# Reading the interface between a minibinder and an LpdD-like protein

An isoleucine near the start of the target chain lies at the center of this site, ringed by binder side chains from a strand, a loop and two helices. The target is an LpdD-like chaperone-like domain-containing protein from Methanosarcinaceae, and the 70-residue minibinder pairs with its first strand.

Target sequence: MIVIEIKKDVGRIQLLLKGESAGTDLFFVLSGGREHIGAVAMGIYDRESHRASASVISSPGHREDEIALRAARKVSAVTQSTIVFMVGIHVDNITVDEIREILKASEAMIDELIENLR

Starting binder: MSKGYNVTYRFPGFSPEDKKFGQEAFNRVKERMRRHPDKPPYKGMKILGPAFKREVRKEVQRVKREKGLL

Predicted complex (target, then binder):
């Protein structure tokens, strides 16, 4: 088994993005702070259209669904694979500025993942 | 490389000795896969897929032989 890990300290938390395979399918978890399930997205590559599509199931009230959905679509497209992308980030008393930094770092980590998987 | 992003690979299920060479083997196979996507065994190979993992395991043995450990 081979596992990719990407870490980034963002203020008072560490973001961790882990990925591995099961057969030809890929599974990713982006977590930080107090780990939980915030959103789960599935990306599916359609060979006929040459496009990936994604669907997300999420807990209400968080931006994790937007992160998971975009990541699942992008990673599925780049890898031409079925993938699951889970996001679970929780920070007590989080500020607007902290949310912005976490979102920014999350997107950068997903871009780094994609570069490592192309 | 993104600033401050720590990217690592782990090789669960490799022997302790083989783990020492996992990153080098991974990098070699990935680079060959990118440079020669239409050449066997890379045609149709998916990153982290079963064929890719088999090639990494083979490459670990090649690295060990080059270093005189086999």
């Amino acid at each position: 088994m081979i596992v990719i890990e990407i870490k980034k300290d963002v203020g008072r938390i560490q973001l961790l993005l882990k990925g591995e395979s099961a057969g030809t399918d890929l599974f990713f978890v982006l977590s930080g702070g107090r780990e939980h399930i915030g959103a789960v997205a599935m990306g599916i590559y359609d060979r006929e259209s040459h496009r990936a599509s994604a669907s997300v199931i999420s807990s209400p009230g968080h931006r994790e669904d937007e992160i998971a959905l975009r990541a699942a679509r992008k990673v599925s497209a780049v890898t031409q694979s079925t993938i699951v992308f889970m996001v679970g980030i929780h920070v007590d008393n989080i500020t607007v500025d902290e949310i912005r930094e976490i979102l920014k770092a999350s997107e950068a980590m997903i871009d780094e993942l994609i570069e490592n998987l192309r | 490389m993104s600033k401050g992003y720590n990217v690592t690979y782990r090789f669960p299920g490799f022997s302790p000795e083989d783990k020492k060479f996992g990153q080098e083997a991974f990098n070699r196979v990935k680079e060959r896969m990118r440079r020669h996507p239409d050449k066997p065994p890379y045609k149709g190979m998916k990153i982290l897929g079963p064929a890719f993992k088999r090639e990494v395991r083979k490459e670990v043995q090649r690295v060990k032989r080059e270093k005189g450990l086999l």

All structures and effects of substitutions are inferred from computational predictions, with nothing measured. Each variant alters the best binder so far, called the template.

## The loops flanking the paired strands

The first variant is Y5→F + K30→Y. Binder Y5 rests against target K8, A108 and M109, while K30, in the binder's first helix, hydrogen-bonds to the backbone of target N116. When both are applied, binding should weaken sharply. No reliable bound arrangement emerges, so there are no contacts to explain the loss.

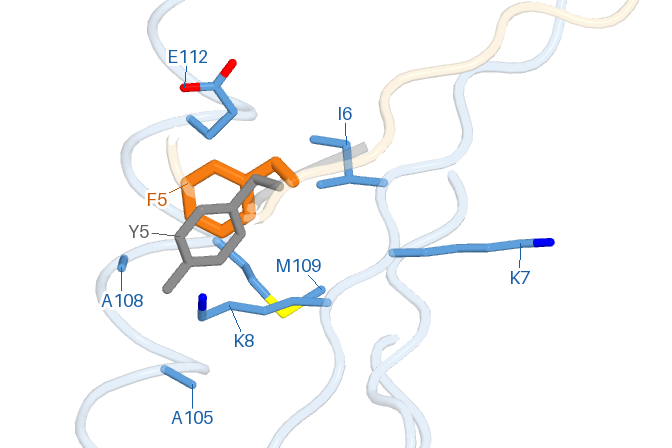
Y5→F, with the old side chain in gray, the new one in orange, and target residues including K8, A108 and M109 in blue. Throughout, dashed lines are the polar contacts of just the one model drawn; the text counts only contacts that most of the models share.

M1→N + I47→P changes binder M1, which grazes target E112, and I47, which lies against target T79 and L117. Predicted binding is enhanced, and this variant becomes the template. Binder N1 hydrogen-bonds to E112, and P47 keeps both partners. Either the new bond or a loop stiffened by proline could be responsible.

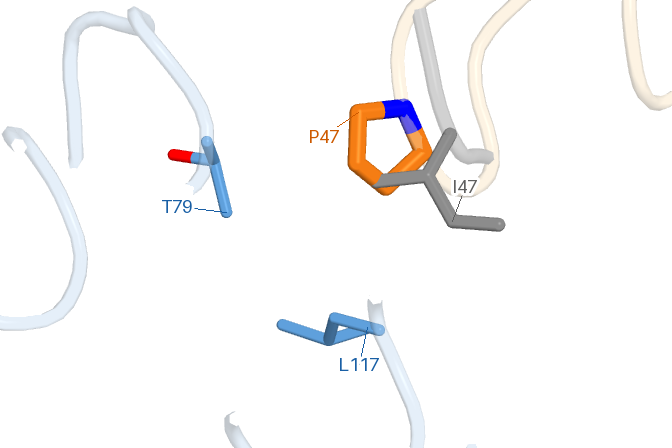
I47→P beside target T79 and L117.

In N6→D + L48→I, binder N6 pairs with target K7 through the backbone. Binder L48 touches target I2 and L117, and its backbone bonds to target S21. Were the binder to take on both, a large loss of binding would be expected. D6 preserves the pairing, while I48 adds target E20 and L26 but loses the S21 bond. Branching close to the backbone may shift the loop, though aspartate, a poor strand former, could also contribute.

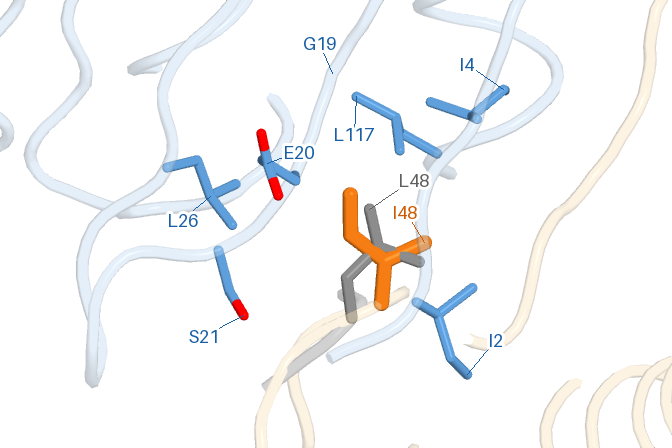
L48→I among target I2, E20, S21, L26 and L117.

## The target's amino terminus and first strand

P12→E + K53→E replaces binder P12, against target M1 and V3, and K53, which reaches target M1 from the second helix. After these substitutions, the binder shows a predicted gain in affinity and becomes the template. Both glutamate residues hydrogen-bond to the backbone of M1, and E53 also touches target I2. Securing the target's terminus may outweigh placing E12 near the like charge of target E20.

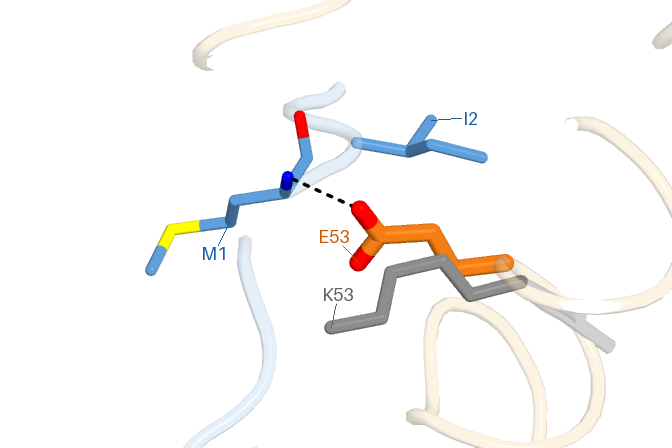
K53→E beside target M1 and I2.

R10→I + L48→T alters binder R10, which lies across target V3 and forms a salt bridge with E5, and L48, now touching target S21 and L117. In the model, this renders the binder far less sticky. I10 retains only backbone pairing, T48 moves to target L26, and neighboring loop residues release target T79 and Q80. Both sites probably contribute.

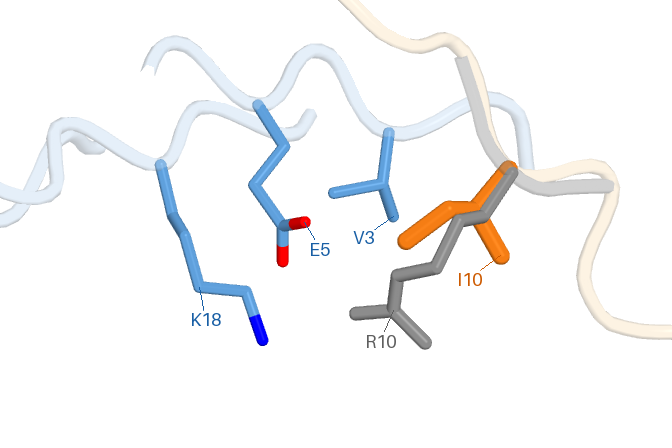
R10→I near target V3, E5 and K18.

## The binder's strand and the loop before its second helix

N6→E + K46→R revisits binder N6, paired with target K7, and changes K46, which bonds to the backbone of target Q80. With these substitutions, the complex is predicted to stay about as stable, and the template is kept. E6 still pairs, while R46 bonds to the backbone of target T24 instead, perhaps an even trade.

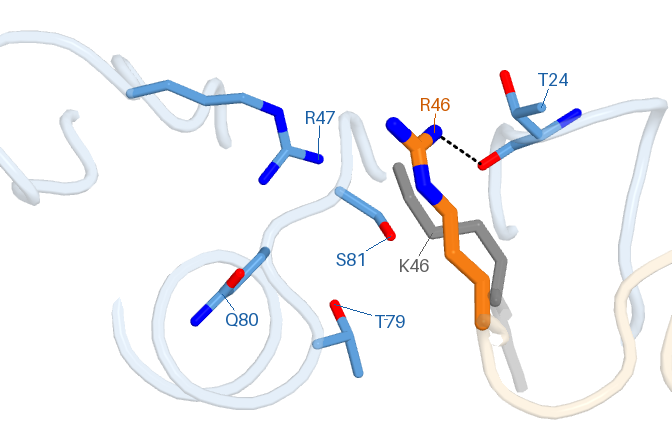
K46→R among target T24, R47 and Q80.

L48→V + V56→S shortens binder L48, at target S21 and L117, and puts a polar group where V56 meets target I2. When these are applied, binding should weaken greatly. V48 exchanges its partners for target L26, and S56 hardly reaches I2, suggesting a displaced loop and poorer hydrophobic cover.

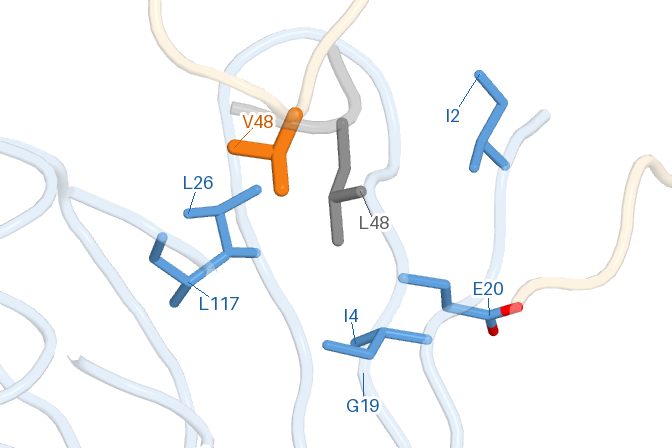
L48→V near target I2, L26 and L117.

N6→M + F11→I changes binder N6, opposite target K7, and F11, against target I2. Predicted binding is greatly diminished. Both positions keep their partners, but binder F26 loses I2 and binder E12 leaves target V3. The ring of F11 may organize this cluster, although its effect is not isolated.

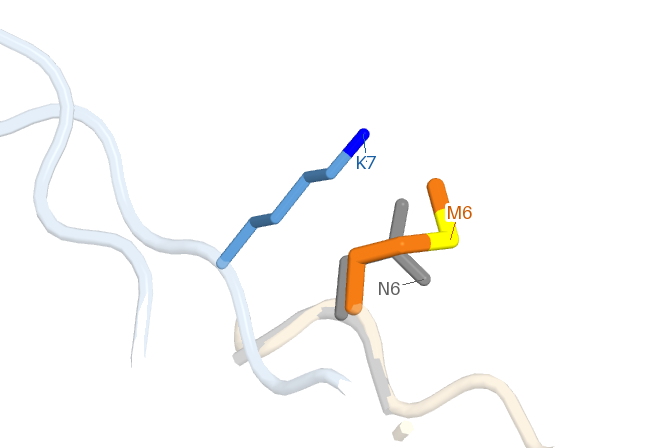
N6→M beside target K7.

Y5→F + P50→R alters binder Y5, against target K8, A108 and M109, and P50, against target G23. Were the binder to adopt both, little change in binding would be expected, so the template stands. F5 adds target I6 and E112, while R50 only brushes G23. This tolerance points to K30→Y as the likelier cause of the first variant's loss.

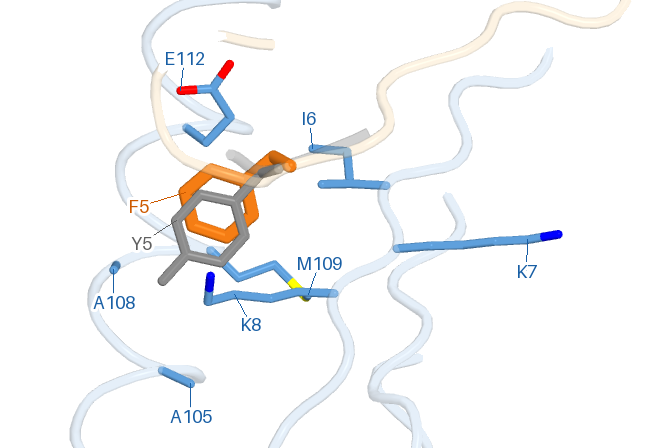
Y5→F among target I6, K8, A108, M109 and E112.

K46→S + E53→M replaces two binder residues that bond to the target's backbone, at Q80 and M1 respectively. After this, the binder shows a large predicted loss in affinity relative to the template. S46 finds target T24 and S81, but binder P47 leaves target L117. M53 loses both the M1 bond and contact with target I2, plausibly loosening the hold on the terminus.

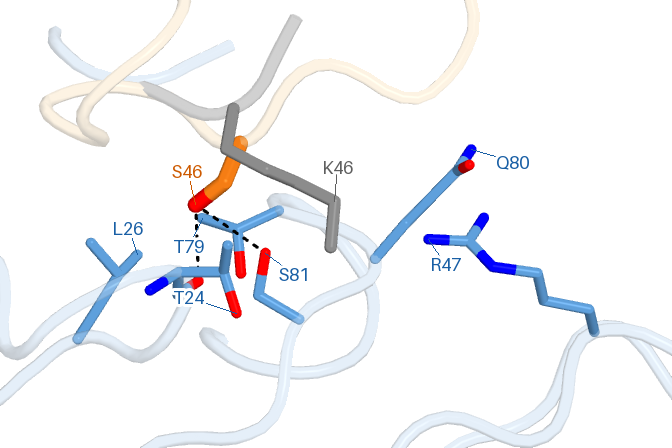
K46→S near target T24, Q80 and S81.

V7→R + L48→Y enlarges binder V7, against target I4, I6 and E112, and L48, at target S21 and L117. The pair renders the modelled binder much less sticky. R7 gains a salt bridge with E112, but Y48 reaches I4 and loses S21. The ring may be too bulky for the loop's usual position.

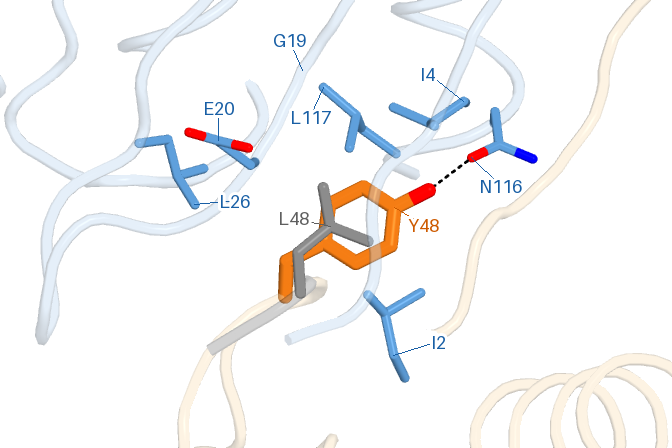
L48→Y near target I2, I4 and L117.

V7→L + L48→I treats the same positions more conservatively, again starting from V7 on target I4, I6 and E112, and L48 on S21 and L117. Owing to these substitutions, the complex is predicted to weaken. L7 trades I4 for target N116, and I48 again loses S21, suggesting that shape matters even at equal size.

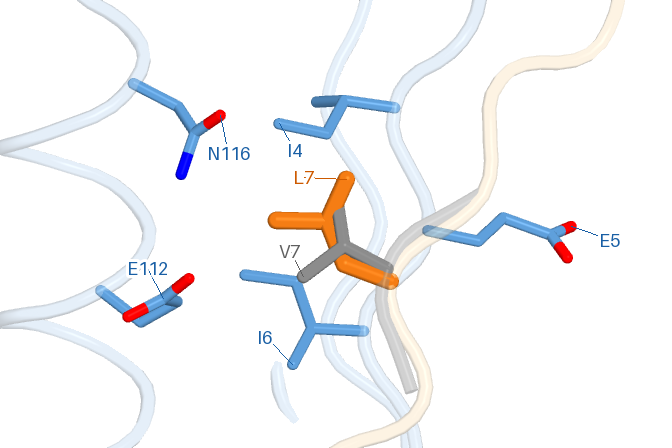
V7→L among target I4, I6, E112 and N116.

## Along the paired strands

Y5→L + T8→R changes binder Y5, against target K8, A108 and M109, and T8, whose backbone pairs with target E5. When both are applied, binding should strengthen, and this variant becomes the template. L5 gives up A108 for target I6 and E112, and the backbone of binder K3 now bonds to target K8. R8 shows only the existing pairing. Leucine may seat the loop more closely, though arginine's charge near E5 could also help.

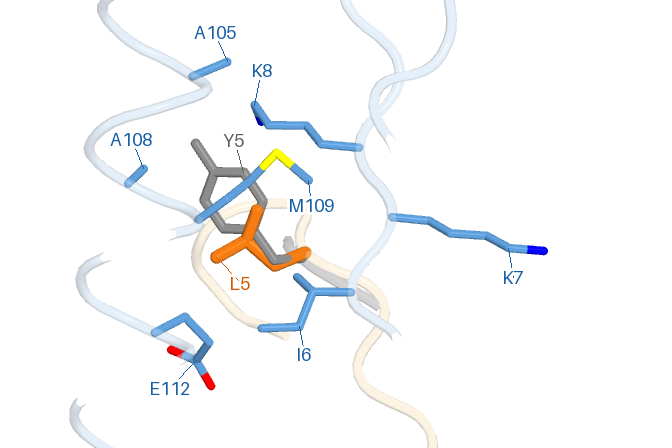
Y5→L among target I6, K8, M109 and E112.

R10→K + L48→F alters binder R10, salt-bridged to target E5, and L48, which in this template meets target I2, S21 and L117. Predicted binding is sharply diminished. K10 keeps arginine's contacts, whereas F48 retains only L117, and binder K30 and K46 lose their bonds to the target's backbone. Phenylalanine therefore seems the likelier cause.

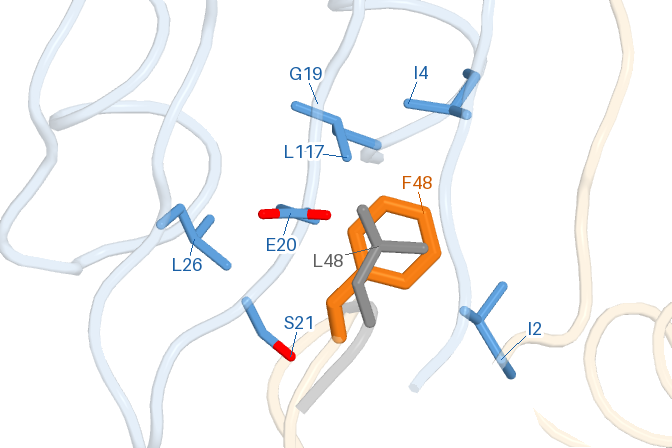
L48→F near target I2, S21 and L117.

R10→M + F26→W changes binder R10, at target E5, and F26, which touches target I2 from the first helix. Were the binder to take on both, the expected result would be a loss of binding. M10 lies on target V3 and E5, binder R8 takes over the salt bridge, and W26 still touches I2. With so much preserved, the contacts offer no clear explanation.

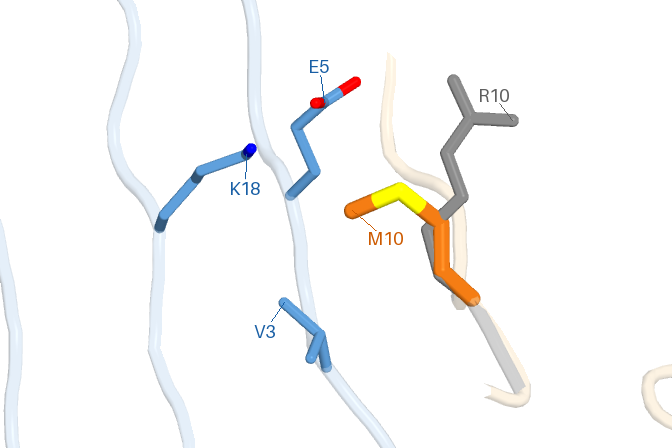
R10→M near target V3, E5 and K18.

R10→H + P47→F replaces binder R10, bridged to target E5, and P47, against target T79 and L117. After this, the binder shows lower predicted affinity than the template. H10 makes a hydrogen bond in place of the salt bridge, F47 trades T79 for target N116, and binder L48 leaves L117. Weaker charge pairing and a crowded loop are both plausible reasons.

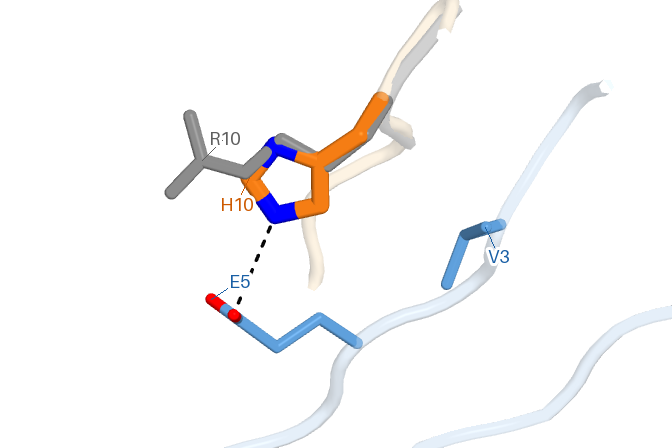
R10→H beside target V3 and E5.

## The whole interface

The best design carries M1→N + Y5→L + T8→R + P12→E + I47→P + K53→E. Its interface is modelled with confidence, and it is predicted to bind far better than the starting binder.

Final binder: NSKGLNVRYRFEGFSPEDKKFGQEAFNRVKERMRRHPDKPPYKGMKPLGPAFEREVRKEVQRVKREKGLL

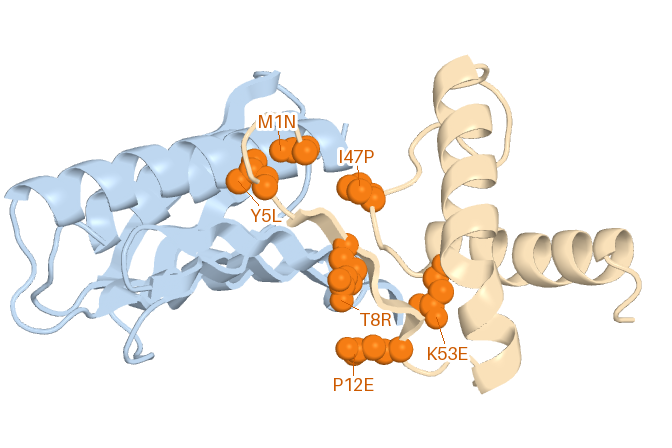
The final complex, with the target in pale blue, the binder in pale orange, and side chains that differ from the start as orange spheres.

The predictions favor a binder strand, residues 6 to 12, whose backbone pairs with target K7, E5, V3 and M1. Binder V7 and Y9 cover target I4, while hydrophobic F11, F14, F26, L48, F52 and V56 surround target I2. At the edges, they favor binder L5 against target I6 and M109, R10 opposite target E5, E12 and E53 at the target's amino terminus, and a compact P47, with K30 bonding to the target's other end.

Leucine at binder position 48 is the most consistent preference: every replacement loses the bond to target S21 and accompanies weaker predicted binding. The predictions also discourage removing the charge at binder position 10, shrinking F11 or V56, and placing aromatic rings at 30 or 47. Because all substitutions come in pairs, each preference for a single position remains an inference.